The target is a DUF6455 domain-containing protein from Pseudooceanicola.

Target sequence: MPKLGHIHTHLNLVRRMGQATGVDLSEAMQAGQVTSPEWAEMVTNCRGCACADSCRGWLDQQSLAGRTDRAPDYCENTATFARLARVAAE

Starting antibody Fv, numbered sequentially along each chain: VH: EVQLVESGGGLVQPGGSLRLSCAASGFTDSLKWANWVRQAPGKGLEWVGQIFKEKSGVTTHYAESVKGRFTISRDDSKNSLYLQMNSLKTEDTAVYYCARVNSGQASVDYWGQGTTVTVSS VL: DIVMTQTPLSLSVTPGQPASISCKSSQSLVYDGFFRYFNWVLQKPGQSPQRLIYEISNRASGVPDRFSGSGSGTDFTLKISRVEAEDVGVYYCMQTVDDLTFGQGTKLEIK

Folding the sequences together gives this model.
Amino acid sequence: MPKLGHIHTHLNLVRRMGQATGVDLSEAMQAGQVTSPEWAEMVTNCRGCACADSCRGWLDQQSLAGRTDRAPDYCENTATFARLARVAAE
Amino acid sequence: EVQLVESGGGLVQPGGSLRLSCAASGFTDSLKWANWVRQAPGKGLEWVGQIFKEKSGVTTHYAESVKGRFTISRDDSKNSLYLQMNSLKTEDTAVYYCARVNSGQASVDYWGQGTTVTVSS
Amino acid sequence: DIVMTQTPLSLSVTPGQPASISCKSSQSLVYDGFFRYFNWVLQKPGQSPQRLIYEISNRASGVPDRFSGSGSGTDFTLKISRVEAEDVGVYYCMQTVDDLTFGQGTKLEIK
């Protein structure tokens, strides 16, 4: 029975994607750069993603190679991470 | 001005089929996560199934009581959701509601008015 | 499968008096101390269900402040500080973790 992915799994994937793209989501929340509803929506977007295995593999490569400029195009949160990365660079 | 409107209910014999529609209007964002919920006469609310759409695809998920008989689909050009009901049973008699989930608030923020399905000989 | 157990199933209240409805879930609906997948829904006589409380304690738009929600990971409470005639209907607790699962409902009546 296909369901949305497990919450803790996808919370971790969202946080790892932030780290890989130069976004600390805890800091962004404290700074008001991501709101509580946006955070919940990011997790839900990730839970619905069909590409979780590809995402994990990509993230494993990034932890060896260091930070990158952007999330992969298949990421359901690509636009949000791009916005947050721009705000973090200022 | 935000509305969900169900239609297509009626009287049908056991073993028959019926297709319900849910037309969405007034939404400024894409209708992403929606559910069908039913209520048998004098009973509580019962989840029937859901549809979730992202750029990676469409996911559907059903209650065991309807799995294999009911199918949820969408037509984005008409901003509509559908419930195809096959092999209907008398226990499928209910008011059927379309419900939108707001993922940022983890809740159903809009319900339709409901459409009535009666399965009897 | 998450089971939602609601008590009482029926409640008869004199206008102006408080009311309290409890709901227990078979597993935690609070994740990482932040994500809260618990809701209260009201269905007034002859009407569709409507959102009442979301994320345990947030009132939906237009819901009077005499309604309040509280709870922990598995135990949740809806309180009405002073019941009014317009509050009659059936109150459902609902989880939104995966599918939607409802309690049996609590019918609120005026005596």

The structures and binding effects described here are inferred by computation, not observed in experiments.

The first variant is H:K32→Q/H:E54→Y (H: and L: mark the heavy and light chains, and target residues have no prefix). H:K32 hydrogen-bonds to N45, while H:E54 lies against N45, G48 and the like-charged E76 and bonds to the C49 backbone. Predicted binding is weaker, so the starting sequence remains the working design. Glutamine keeps the N45 bond, but tyrosine touches only A50, and H:S56 loses its bonds to A50 and E76. The ring may displace this part of CDR-H2.

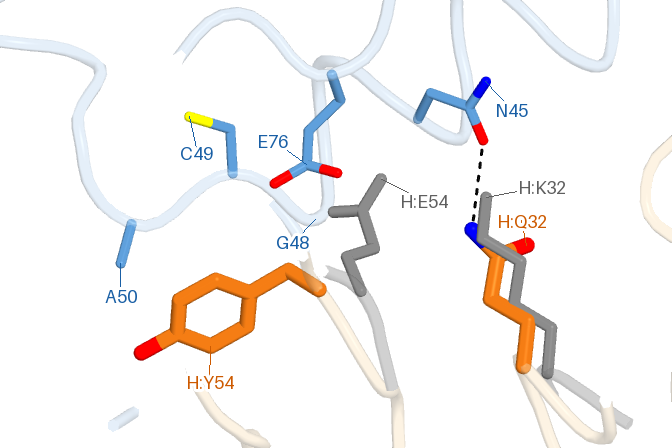
H:K32→Q/H:E54→Y near N45, A50 and E76, with old side chains gray, new ones orange and target residues blue. Only one of the repeated predictions is pictured each time, with dashes for its possible hydrogen bonds; a bond that most other predictions lack is treated as absent in the text.

H:E54→R/L:V97→L reverses the charge beside E76 and enlarges a CDR-L3 residue whose backbone bonds to R47. The modelled interaction gets stronger, and both mutations enter the working design. Arginine only grazes G48, A50 and E76, and leucine preserves the backbone bond. Replacing repulsion from E76 with attraction is a plausible cause, although this pair alone cannot separate the mutations.

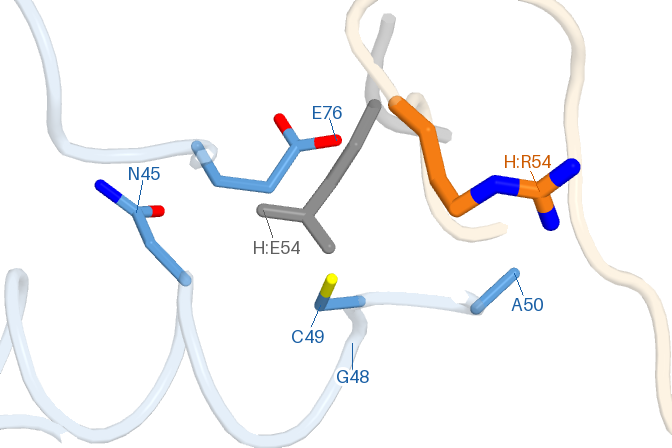
H:E54→R beside N45, G48, A50 and E76.

In L:F34→Y/L:D99→Y, tyrosines replace a ring resting on S36 and W39 and an aspartate salt-bridged to K3. The pair is computed to be unfavorable. L:Y34 touches M29 instead, and L:Y99 still meets K3 but cannot pair with its charge. Either the shifted ring or the lost salt bridge could be responsible.

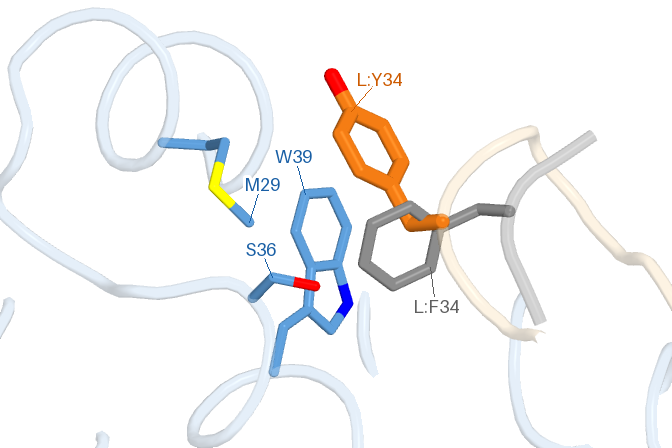
L:F34→Y with M29, S36 and W39.

L:L97→K puts a charge on the residue whose backbone bonds to R47. This is predicted to diminish binding. The bond survives and lysine reaches I7, but H:H61 and L:D99 lose contacts with K3. A positive side chain may be poorly suited to the neighborhood of K3 and R47.

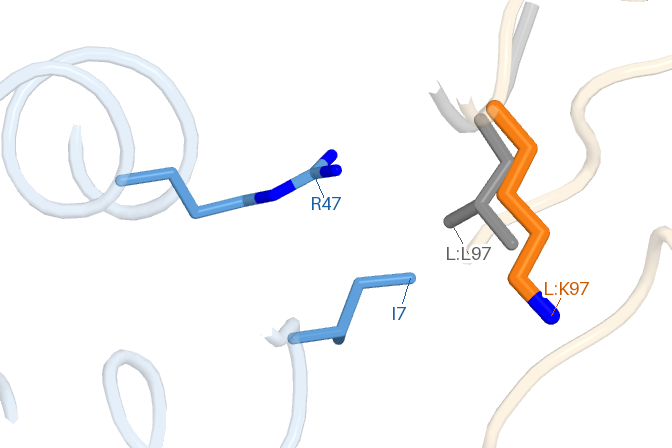
L:L97→K near I7 and R47.

H:W33→K/L:Y31→I replaces the tryptophan covering L4 and T44 and the tyrosine lying against I7 and H8. Predicted binding is much weaker, and the antibody can no longer be placed reliably on the target. At least one of these broad rings probably anchors the complex, but their roles cannot be separated here.

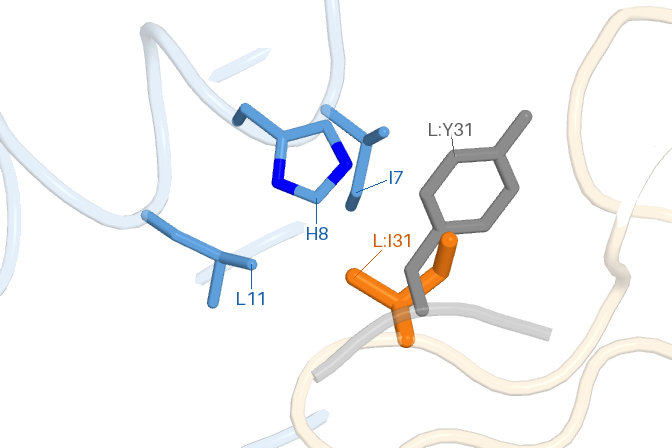
L:Y31→I with I7, H8 and L11.

Next comes H:R54→H/L:F35→W. The arginine skims G48, A50 and E76, and the phenylalanine occupies a hydrophobic patch formed by the helical residues I7, L11, W39, A40 and V43. The modelled interaction gets weaker. Histidine sits much as arginine does, while tryptophan keeps the patch except for I7. Reduced positive charge near E76, excess bulk in the patch, or both may account for this.

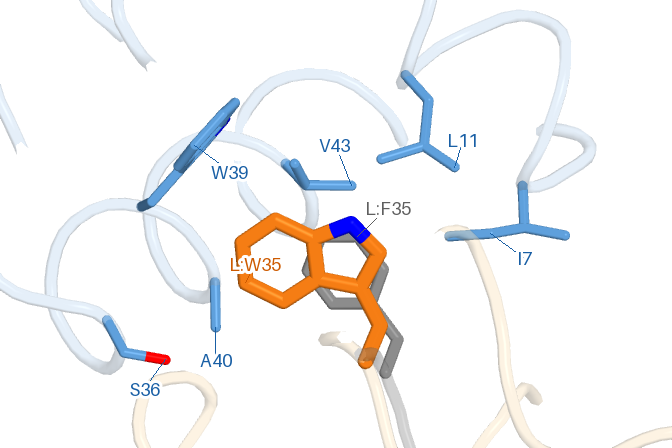
L:F35→W among I7, L11, W39, A40 and V43.

H:F52→N/L:F35→P removes the ring from that patch, along with another that rests on T44 and G48. The combination is predicted to diminish binding. Asparagine makes no lasting contact, and proline retains W39, A40 and V43 but misses I7 and L11. Less nonpolar surface is probably buried at both sites.

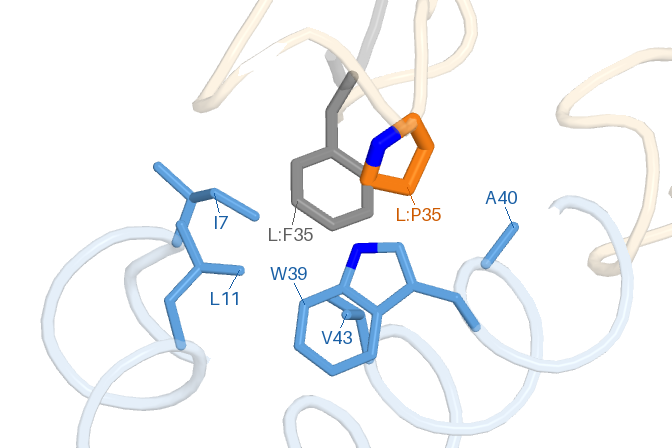
L:F35→P among I7, L11, W39, A40 and V43.

H:G104→M adds a long side chain to a CDR-H3 glycine that just brushes P37, A40 and E41. The mutation is computed to be unfavorable. Methionine lies along P37, E38 and E41, but L:F34 loses S36 and L:F35 loses I7. The local gain may come at the cost of fit elsewhere.

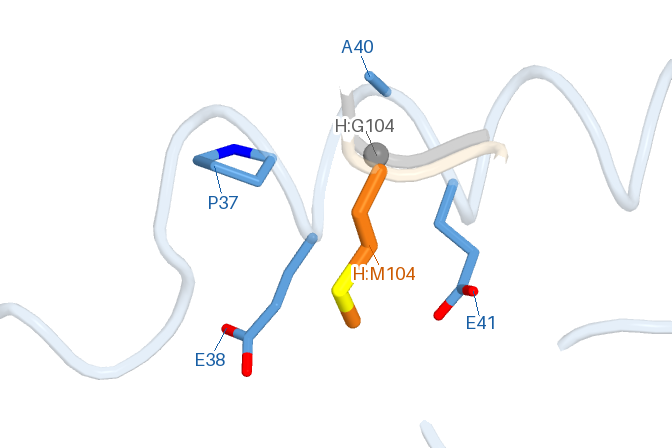
H:G104→M beside P37, E38, A40 and E41.

L:L97→V restores the original residue at the backbone bond to R47. Predicted binding is essentially unchanged, and the working design keeps leucine. The bond persists, as expected of a main-chain interaction. Because this variant differs from the start only by H:E54→R, it points to arginine as the source of the earlier gain.

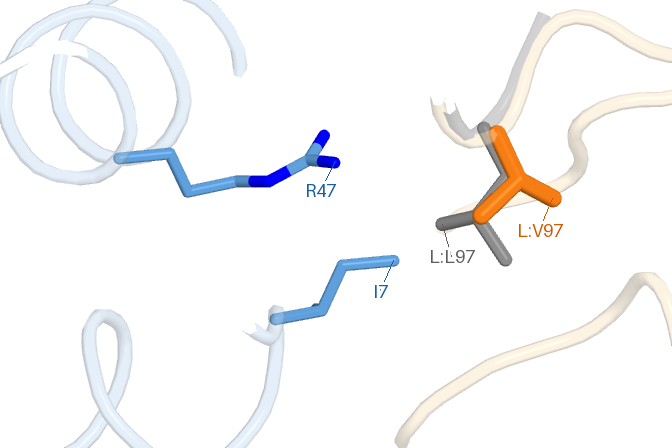
L:L97→V near I7 and R47.

L:Y31→V/L:D32→Y alters the ring on I7 and H8 and an aspartate that touches L11 and forms a salt bridge with R15. The modelled interaction stays about the same, and neither mutation is kept. Valine holds only I7, while the new tyrosine spans L11 and W39. Its added surface may offset the loss of H8 and the salt bridge.

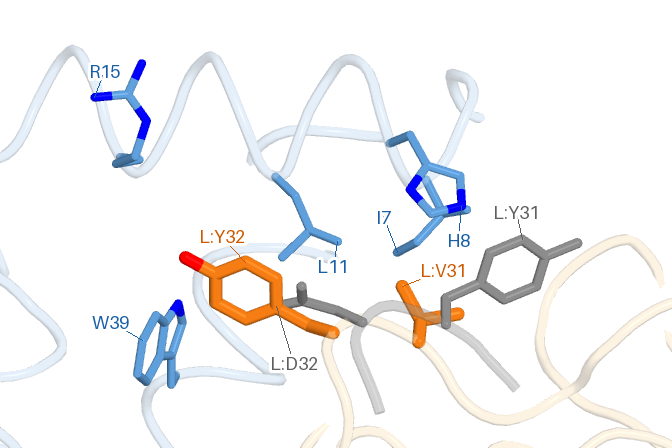
L:Y31→V/L:D32→Y with I7, H8, L11, R15 and W39.

H:G104→N places a compact polar side chain where glycine skirts P37, A40 and E41. The effect is computed to be roughly neutral, so glycine stays. Asparagine settles against P37 and may be easier to accommodate than the longer methionine.

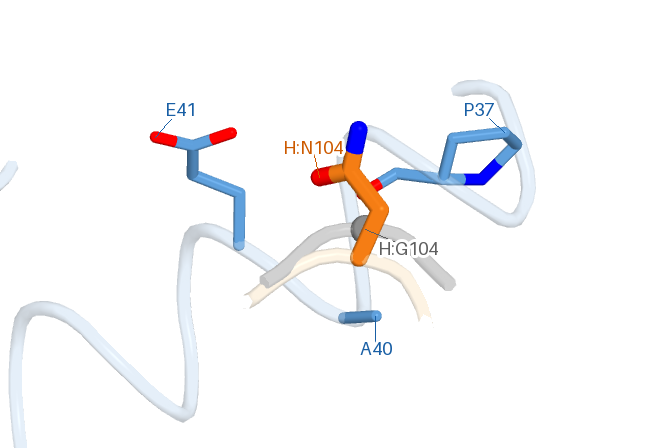
H:G104→N beside P37, A40 and E41.

In H:S103→N/L:Y37→E, the outgoing serine touches E41 and T44, and the outgoing tyrosine touches I7. The modelled interaction gets much weaker. Asparagine hydrogen-bonds to T44 and the A40 backbone, but glutamate finds no stable partner and L:D99 loses its salt bridge to K3. A charge stranded near hydrophobic I7 could be costly, though the asparagine may also contribute.

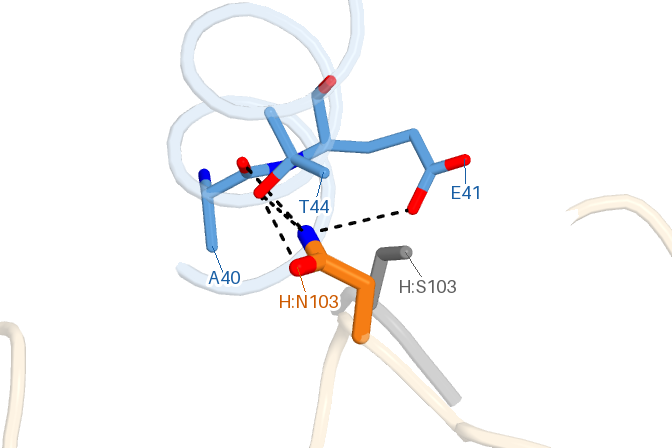
H:S103→N with A40, E41 and T44.

H:K55→F/H:G104→F replaces the glycine near P37 and a lysine that lies against E76 and hydrogen-bonds to T78 and the backbones of D73 and C75. These mutations are predicted to diminish binding sharply. H:F55 retains only a bond from its own backbone to E76, and H:F104 meets P37. A phenyl ring cannot donate lysine's hydrogen bonds, a likely cost to which bulk at H:104 may add.

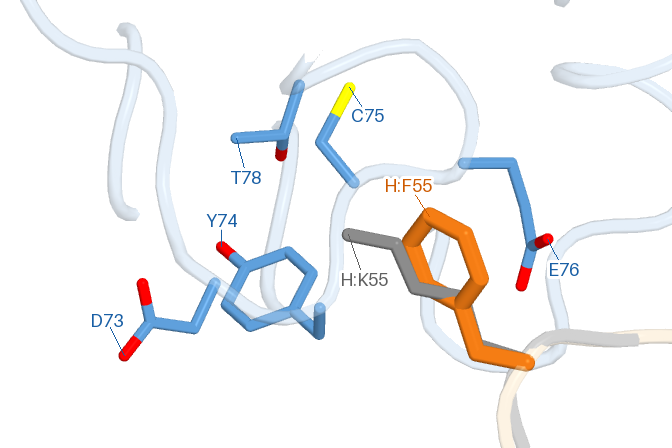
H:K55→F beside D73, Y74, C75, E76 and T78.

L:Y37→Q exchanges the ring on I7 for a neutral amide. Predicted binding holds about level, and tyrosine is retained. Glutamine has no persistent contact, though new bonds from H:T59 to P2 and L:E55 to S36 may compensate. Losing this ring therefore seems insufficient to explain the result of H:S103→N/L:Y37→E.

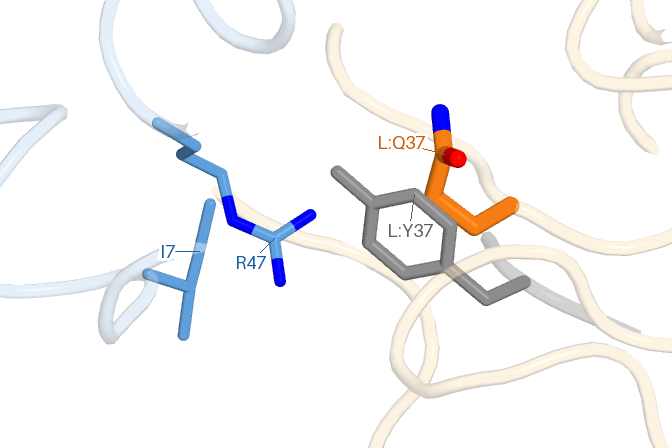
L:Y37→Q near I7 and R47.

H:A106→L/L:T96→I changes residues in CDR-H3 and CDR-L3 that make no consistent contact with the target. The pair is predicted to boost binding and joins the working design. Leucine now reaches A40, while isoleucine remains out of contact. Extending the hydrophobic interface is a reasonable explanation, but isoleucine could also help by supporting its loop.

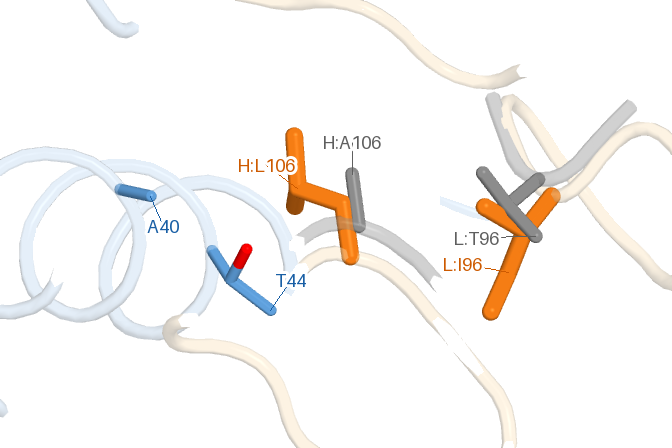
H:A106→L/L:T96→I with A40 and T44.

L:F35→L substitutes a smaller, branched side chain for the ring among I7, L11, W39, A40 and V43. The mutation is computed to be favorable and is carried forward. Leucine keeps all but I7, and L:D32 now touches and hydrogen-bonds to W39. Leucine may leave room for this adjustment where phenylalanine and tryptophan do not, while still reaching L11, which proline misses.

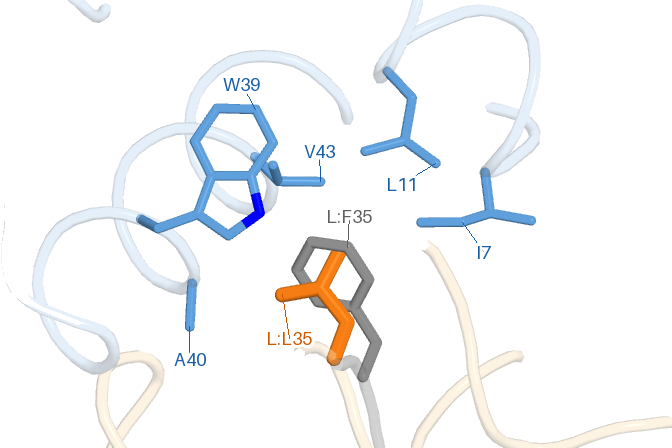
L:F35→L among I7, L11, W39, A40 and V43.

H:R54→S/H:G104→V replaces the arginine, now resting on A50, and the glycine bordering S36, P37, A40 and E41. Predicted binding is weaker. Serine bonds to E76 and valine contacts P37 and E41, but H:K55 loses its bond to T78. A neutral hydroxyl may be a poor substitute for positive charge, or branched valine may strain CDR-H3.

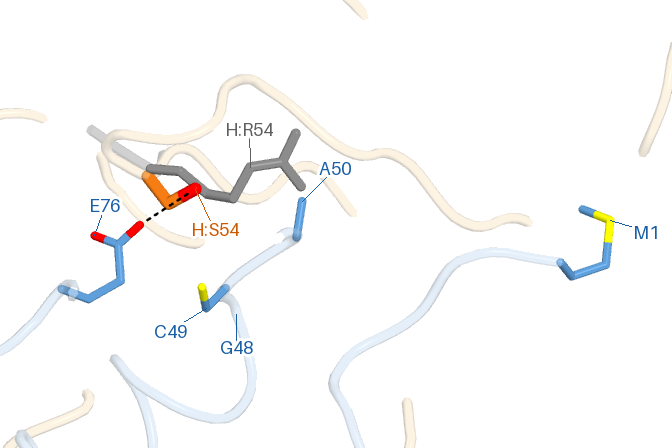
H:R54→S beside G48, C49, A50 and E76.

H:S103→W/H:G104→M enlarges the serine on T44 and its glycine neighbor near P37. The modelled interaction gets weaker. Tryptophan covers L4 and T44, and methionine meets P37, E38 and E41, but H:F52 loses L4 and T44. Tryptophan may simply compete for occupied surface, and methionine alone is computed to be unfavorable in an earlier background.

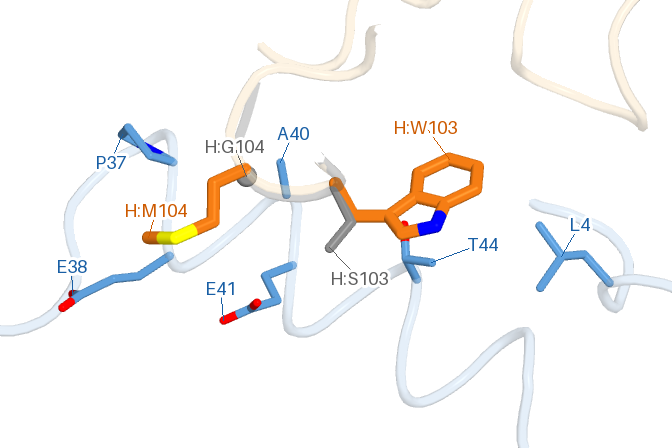
H:S103→W/H:G104→M with L4, P37, E38, E41 and T44.

The best design overall carries H:E54→R/H:A106→L/L:F35→L/L:T96→I/L:V97→L. Its interface is modelled with confidence, and its predicted binding is much stronger than that of the start.

Final sequence: VH: EVQLVESGGGLVQPGGSLRLSCAASGFTDSLKWANWVRQAPGKGLEWVGQIFKRKSGVTTHYAESVKGRFTISRDDSKNSLYLQMNSLKTEDTAVYYCARVNSGQLSVDYWGQGTTVTVSS VL: DIVMTQTPLSLSVTPGQPASISCKSSQSLVYDGFLRYFNWVLQKPGQSPQRLIYEISNRASGVPDRFSGSGSGTDFTLKISRVEAEDVGVYYCMQILDDLTFGQGTKLEIK

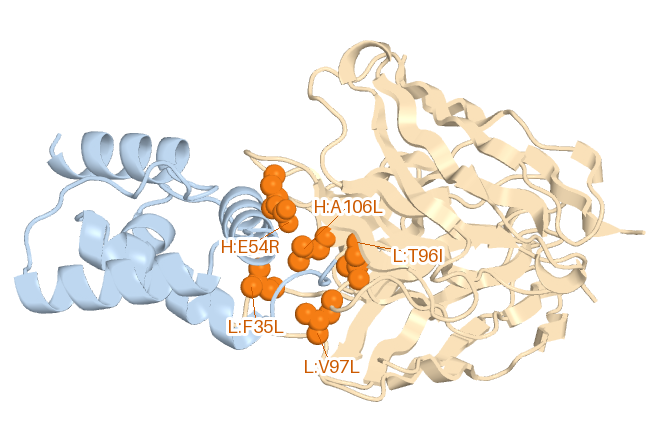
The final complex, with the target pale blue, the binder pale orange and side chains that differ from the start as orange spheres.

The predictions favor a binder that covers the target's helices with well-fitted nonpolar side chains. Leucine suits L:35, against L11, W39, A40 and V43, and leucine at H:106, tested only alongside L:I96, extends the coverage at A40. The aromatic H:W33 and H:F52 appear worth keeping over L4 and T44, whereas the rings at L:31 and L:37 can be replaced in some contexts. Toward the acidic loop around E76, the predictions favor positive charge: arginine at H:54, and lysine at H:55 to bond with the backbone of D73 and C75.

They also favor keeping H:103 and H:104 small and avoiding lysine at L:97. Evidence from paired mutations further cautions against glutamate at L:37 and against tryptophan or proline at L:35. Added contacts alone are a poor guide, since several variants that gain them lose others and have weaker predicted binding.